# Nanobody substitutions against beta-D-galactosidase

The target was beta-D-galactosidase from Selenomonadaceae.

Target sequence: MVLGKIKEVSSGFTKFPEAIRKALFFLAEHNFNEMKDGTYPIDGKNSYAILQRYTTRLPESGKPEAHRQYVDIQYMVRGQEELGWCPLNPELIEVAPYDIDKDIVFYERLVPGSSVVLDEGTFAVLYPADVHRPCGSLDGKLAPVTKVVVKIAVDYIK

Starting nanobody, numbered sequentially along the chain: EVQVVESGGGLVQPGGSLRLSCAASGFTLSSSSQSLGWYRQAPGNQHERVAIILNNGDIKYPDSVKGRFTISRDNAKNTGYLQMNSLKSEDTAVYYCATFRVVSRDGIEEYWGQGTQVTVSS

The two are predicted to dock like this:
């Protein structure tokens, strides 16, 4: 998992593959607060953004998830949420096995569990080995968020 | 209304057997997107999964109940079951059924019953 601030992308601190850099520039260049929820292309069918608005939930009410065919960039436009994380490992217990059509697997809990705060302007790059539990409330306070999830096909990343 | 309701709990002697039922309503339990699990919680402990049928048909048990417990479902009755044999005092807990359905690329729905008490005591 790689965390960063969108306004720091142009500084050259973090060296990303071209596909990820292109997606981060897309995030930096758009005013998502003025856009409708939905799917927006970035680079054909290999890279796209999903703009979504929702209310956070208690962290433990969510199931950790992972992807195999796509890398996620989760970018907080407005509000904040807890993102739970652990590396993929054999101690993880599936509640839903990998769904090839939806590119998702769900687990009962993080093992071991860590968490970070995604606040406004923060992004997280999540590779297939990054098990994550998004949408968590902070300090039990359910709150609205605007988030963009970029999907980048693993085969497209060089 | 979507729900699951457990039944079949009770008091049983060590070495005895019970069959728990999980009646589903408002959705189809045998759907290819549904996982069905049984969980238990003793006082002061976390929920422990004791059986699951994953939506791909795979069945899993922890070592603590393997060979003694059997999960199944009857599609015609829209009901899941947990057959519990060779019961031990350590099996005393509230038993819950739960269902899990992948609904999107980042969404899972889960429904939990209210629980049924199983007490293994001489």
């Amino acid at each position: 998992m790689v965390l960063g601030k969108i306004k720091e992308v142009s500084s050259g601190f973090t060296k990303f593959p071209e596909a990820i850099r292109k997606a981060l520039f897309f995030l930096a260049e758009h005013n998502f607060n003025e856009m409708k929820d939905g799917t927006y292309p970035i680079d054909g069918k290999n890279s796209y953004a999903i703009l979504q608005r929702y209310t956070t939930r208690l962290p433990e009410s969510g199931k950790p998830e992972a992807h195999r065919q796509y890398v996620d960039i989760q970018y907080m436009v407005r509000g904040q949420e807890e993102l739970g994380w652990c590396p993929l490992n054999p101690e993880l217990i599936e509640v839903a096995p990998y769904d090839i059509d939806k590119d998702i697997v769900f687990y009962e809990r993080l093992v071991p569990g860590s968490s970070v705060v995604l606040d406004e302007g923060t992004f997280a790059v999540l590779y297939p080995a990054d098990v994550h539990r998004p949408c968590g409330s902070l300090d039990g306070k359910l709150a609205p968020v605007t988030k963009v999830v970029v999907k980048i096909a693993v085969d497209y990343i060089k | 209304e979507v729900q699951v309701v457990e039944s079949g709990g009770g008091l049983v002697q060590p070495g005895g057997s019970l069959r728990l039922s999980c009646a589903a309503s408002g959705f189809t339990l045998s759907s290819s997107s549904q996982s069905l699990g049984w969980y238990r919680q003793a006082p002061g402990n976390q929920h422990e999964r004791v059986a699951i049928i994953l939506n791909n048909g795979d069945i899993k048990y922890p070592d603590s109940v393997k060979g003694r417990f059997t999960i199944s479902r009857d599609n015609a009755k829209n009901t899941g079951y947990l057959q519990m044999n060779s019961l031990k005092s350590e099996d005393t807990a509230v038993y819950y059924c739960a269902t899990f359905r992948v609904v999107s690329r980042d969404g899972i729905e889960e429904y939990w019953g209210q629980g049924t008490q199983v007490t293994v005591s001489s």

Every structure and binding outcome here was computed rather than measured.

1. The first candidate was S104D, which tended to worsen predicted binding. Binder S104, in CDR3, had only grazed target K102 and I104, and the aspartate variant could not be placed reliably. Such light contacts did not explain the loss. The starting design remained the running best.

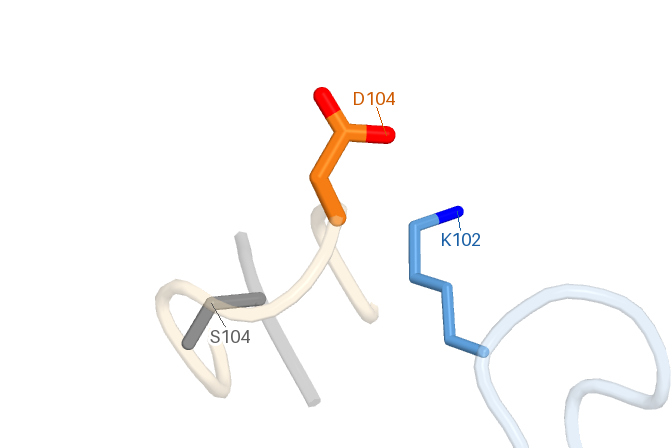
S104D beside target K102, with the old side chain gray, the new one orange and the target blue. Throughout, dashed lines are the polar contacts of just the one model drawn; some don't hold up in repeat predictions, and the text doesn't count them.

2. With S35Y, modelled binding dropped sharply. Binder S35, in CDR1, had hydrogen-bonded to the backbone of target V95, whereas the variant had no dependable pose. A site so near the target's main chain probably lacked room for a tyrosine ring. Serine stayed.

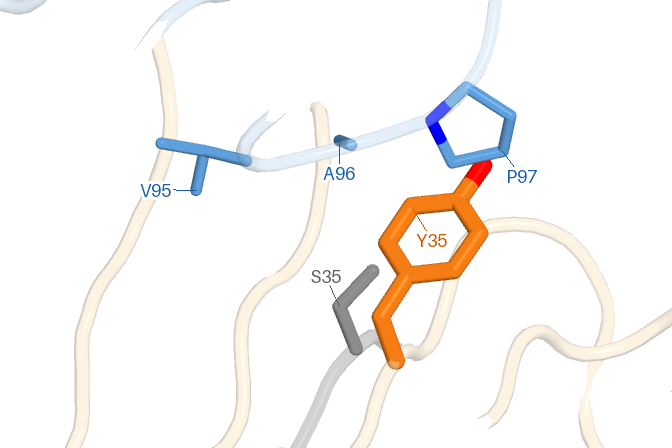
S35Y with target V95, A96 and P97.

3. For R105Y, the computed verdict was stabilizing for binding. The CDR3 arginine had rested against target K102, while the tyrosine lay against target I50 and K151 and hydrogen-bonded to Q52. Removing a positive charge beside a lysine plausibly helped, as did a ring able to cover nonpolar surface. This candidate became the running best.

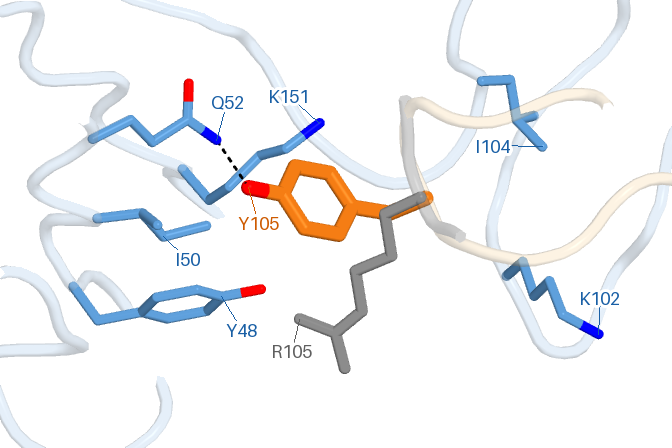
R105Y with target I50, Q52, K102 and K151.

4. The predicted binding call for D106P was a large loss. Binder D106, in CDR3, formed a hydrogen bond to target Q52 in the running best, and the variant found no reliable placement. A proline side chain cannot make that bond and may also have distorted the loop. It was discarded.

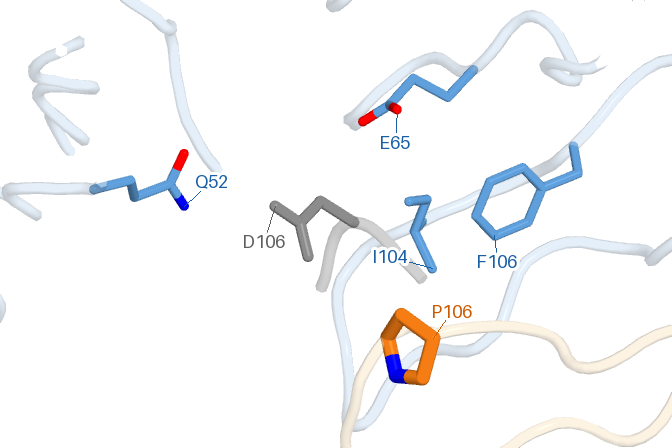
D106P overlaid on the earlier pose, with target Q52, E65, I104 and F106.

5. Next came D106S, which greatly worsened predicted binding and was not kept. No trustworthy complex emerged. Serine can form hydrogen bonds, but it is shorter than aspartate and uncharged, and in this background it apparently could not replace the link to target Q52.

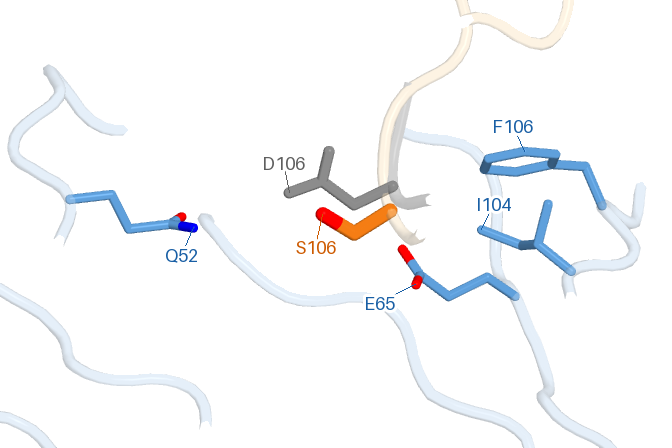
D106S with target Q52, E65, I104 and F106.

6. N56Y+V103Q+S104Q+D106L was tried; binding fell steeply, per the model. Binder N56, in CDR2, had leaned on target P97, binder V103 and S104 had brushed target K102, and binder D106 had bonded to target Q52. Leucine could not keep that bond, but the pose was uncertain and no single substitution could be blamed. None was retained.

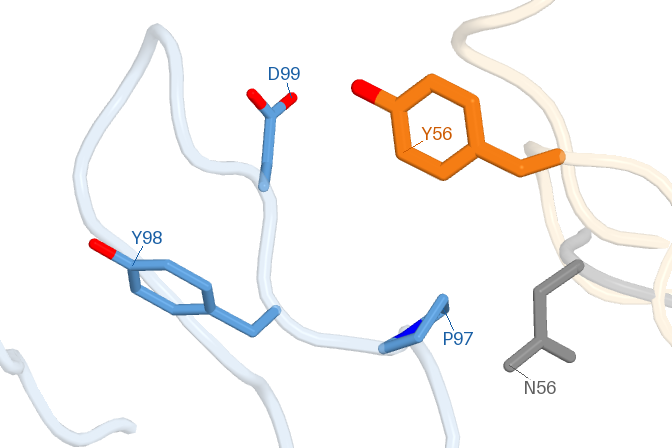
N56Y with target P97, Y98 and D99.

7. V102E+V103D+S104D+Y105E was computed to be strongly destabilizing for binding and was dropped. It replaced binder V102, which had contacted target F106, and binder Y105, which had engaged target I50, Q52 and K151. The variant had no settled pose. Despite the nearby target lysines, a run of acidic residues probably suited these largely nonpolar contacts poorly.

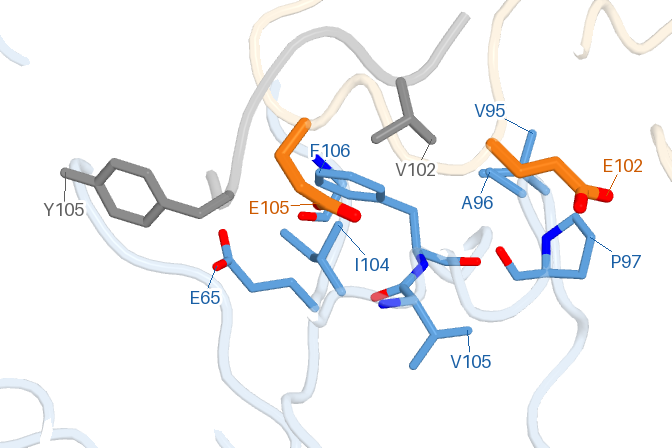
Y105E and V102E overlaid on the earlier pose, with target K63, E65, I104 and F106.

8. The modelled call for D106T was a large loss, and aspartate stayed. The variant could not be positioned with confidence. Like serine, threonine offered a neutral hydroxyl, which seemed a poor substitute in this background for the carboxylate at the target Q52 contact.

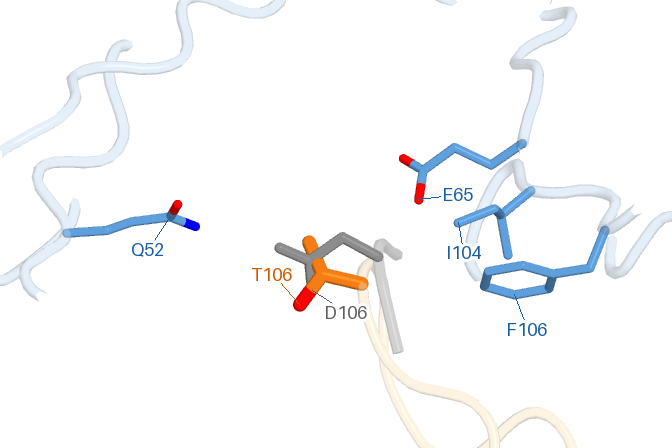
D106T with target Q52, E65, I104 and F106.

9. The next candidate was N55Y+F100L+V102Y+V103P, which made predicted binding much worse. Binder N55, F100 and V102 had sat against target P97, V95 and F106 respectively, and binder V103 had skimmed target K102. Crowding by the tyrosines or a proline-stiffened CDR3 could have contributed, but the lack of a reliable pose left the cause open. The running best was unchanged.

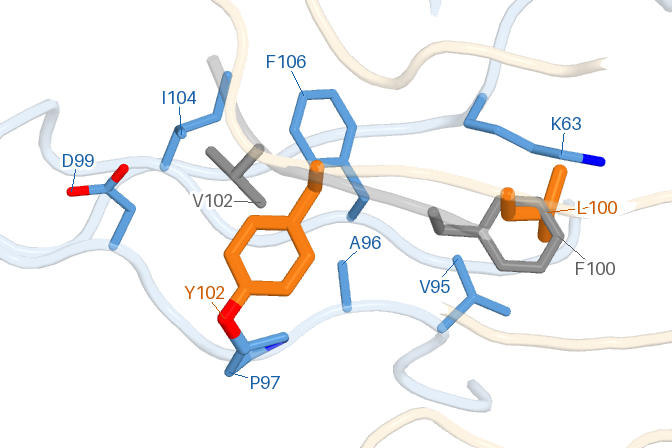
V102Y and F100L with target K63, V95, P97 and F106.

10. With L54Y+N55L+F100L+Y105F, computed binding dropped heavily, and the set was discarded. Binder L54, N55 and F100 had together covered target V95 and P97, and the variant's placement was unresolved. Phenylalanine lacked the hydroxyl that binder Y105 presumably used to bond to target Q52, and F100L removed a ring from beside target V95. Their effects could not be separated from those of the CDR2 substitutions.

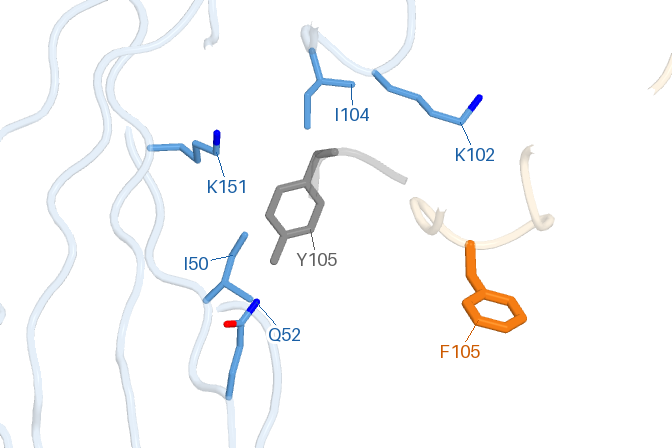
Y105F overlaid on the earlier pose, with target I50, Q52 and K151.

11. For N56D+S104G+I108L+E110R, the predicted verdict was strongly destabilizing for binding. Binder N56 had contacted target P97, and binder I108 target K63 and F106, while binder S104 and E110 made only glancing contacts. No dependable pose remained. Arginine near target K63 may have introduced repulsion, and glycine may have loosened CDR3, though neither was tested alone. Nothing was carried forward.

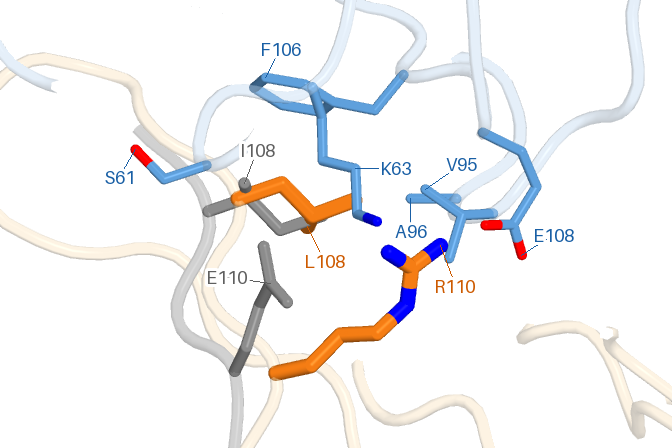
I108L and E110R overlaid on the earlier pose, with target S61, K63 and F106.

12. The computed binding call for L54N was a gain. The CDR2 leucine had touched target V95 and P97, whereas asparagine kept only P97. Elsewhere, binder Q34 gained contact with target A96, and binder R49 met target I93 but lost its hydrogen bond to the target E94 backbone. Binder Y39 and N55 stopped packing against target E108 and P97 respectively. This mixed exchange suggested a shift in seating but did not clearly explain the gain. The candidate, carrying R105Y+L54N, became the running best.

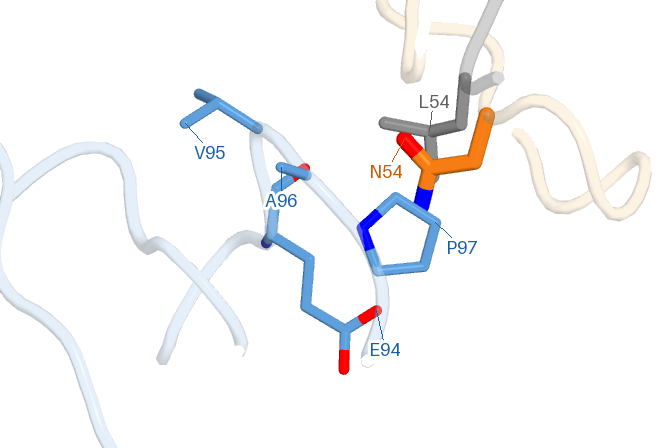
L54N with target E94, V95, A96 and P97.

13. Then came N56M+V103I+Y105H+D106G, which severely worsened modelled binding and was not kept. All four binder positions touched the target only lightly in the running best, with Y105 now near target E65, H67, K102 and I104. Those contacts did little to explain why the variant lacked a reliable pose, although glycine might have made CDR3 too flexible.

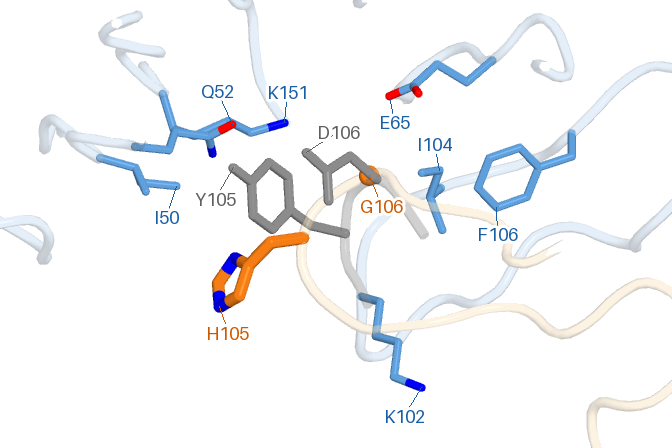
Y105H and D106G with target I50, Q52, E65 and K151.

14. S33T+N54Y+D106S+I108L was tried; binding rose, per the model. Binder Y54 kept the contact with target P97 and added a hydrogen bond to the target E94 backbone. Binder S106 hydrogen-bonded to target E65, which the aspartate had only brushed. Binder L108 covered target K63 and F106 as isoleucine had, and CDR1 position 33 had no steady contact before or after. In the framework, Y39 regained its packing against target E108, and R49 left target I93 and again bonded to the E94 backbone. The added hydrogen bonds plausibly helped, but no substitution could be credited alone. D106S had been very costly in candidate 5, so its effect apparently depended on the surrounding sequence. All four entered the running best.

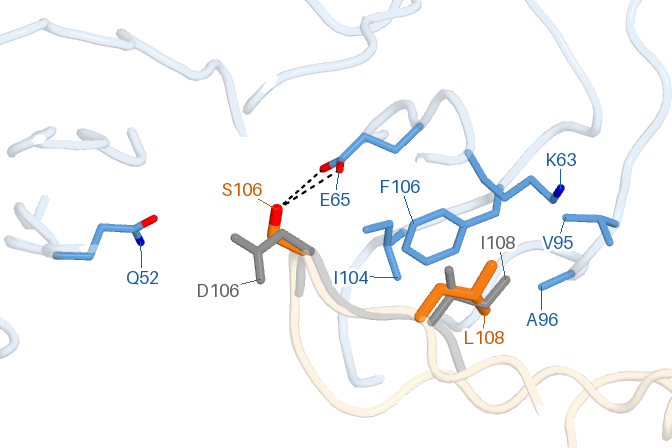
I108L and D106S with target Q52, K63, E65 and F106.

15. F100I+Y105L+G107M+L108N was predicted to be strongly destabilizing for binding and was dropped. Binder F100 had lain against target V95, binder Y105 against target I50 and K151, and binder L108 against target K63 and F106, with binder G107 just reaching F106. The variant could not be placed reliably. Losing two rings, enlarging a glycine and putting a polar amide against target F106 could each have contributed.

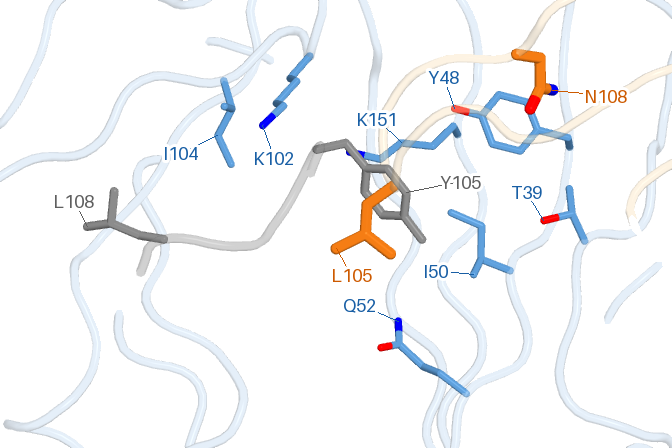
Y105L and L108N with target I50, Q52, I104 and K151.

16. The modelled binding call for V102D was a large loss. Binder V102 had nestled against target K102 and F106, and the variant had no trustworthy pose. Burying a carboxylate beside an aromatic ring probably cost more than the nearby lysine could repay. Valine stayed.

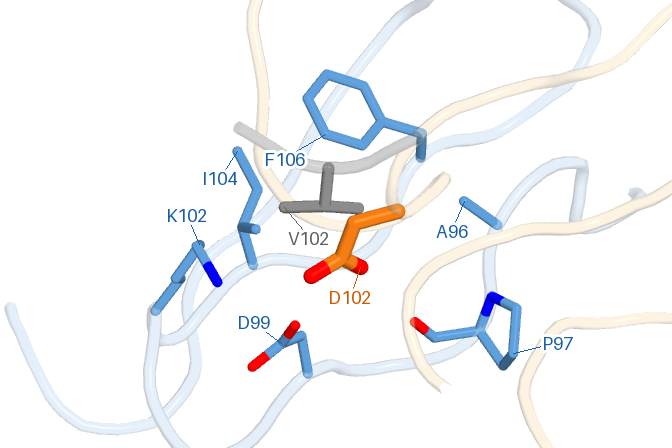
V102D overlaid on the earlier pose, with target D99, K102 and F106.

17. Another candidate was Y105T, which made predicted binding far worse. Threonine touched target K102 in place of I50 and K151. Binder Y54 gained packing against target E94 and V95, but binder S35 and I52 lost their respective hydrogen bond and packing with target V95, and binder S106 lost its bond to target E65. The short side chain probably could not reach the tyrosine's site, letting the wider interface shift. Tyrosine was retained.

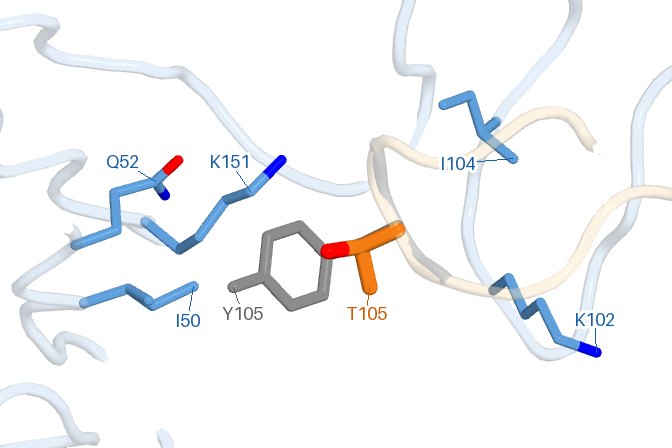
Y105T with target I50, Q52, K102 and K151.

The overall best was candidate 14, which differed from the start by S33T+L54Y+R105Y+D106S+I108L. It was predicted to bind far better than the starting design, and its interface was modelled with confidence.

Final sequence: EVQVVESGGGLVQPGGSLRLSCAASGFTLSSSTQSLGWYRQAPGNQHERVAIIYNNGDIKYPDSVKGRFTISRDNAKNTGYLQMNSLKSEDTAVYYCATFRVVSYSGLEEYWGQGTQVTVSS

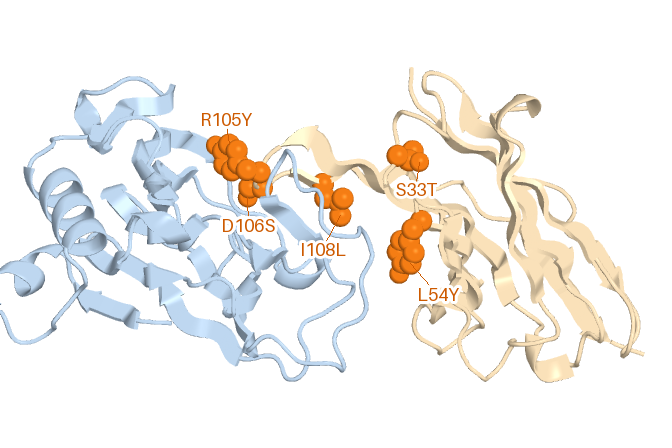
The whole final complex, with the target pale blue, the binder pale orange and side chains that differ from the start as orange spheres.

Against this target, the predictions favored a CDR3 with nonpolar contact surfaces: F100 against target V95, valine at 102 against target K102 and F106, tyrosine at 105 reaching target I50 and K151, and leucine or isoleucine at 108 against target K63 and F106. Binder E110 added a salt bridge to target K63. Binder position 106 favored a small hydrogen-bonding residue, either aspartate toward target Q52 or, in the final background, serine toward target E65.

Outside CDR3, the favored design held target V95 through a small serine at binder position 35 and the nonpolar I52, while binder Y54 engaged target P97 and the E94 backbone. Framework Y39 and R49 supplied a hydrogen bond and a salt bridge to target E108. The predictions disfavored bulk at binder position 35, acidic residues at 102 and 104, a short side chain at 105, and proline or threonine at 106 in the background tested.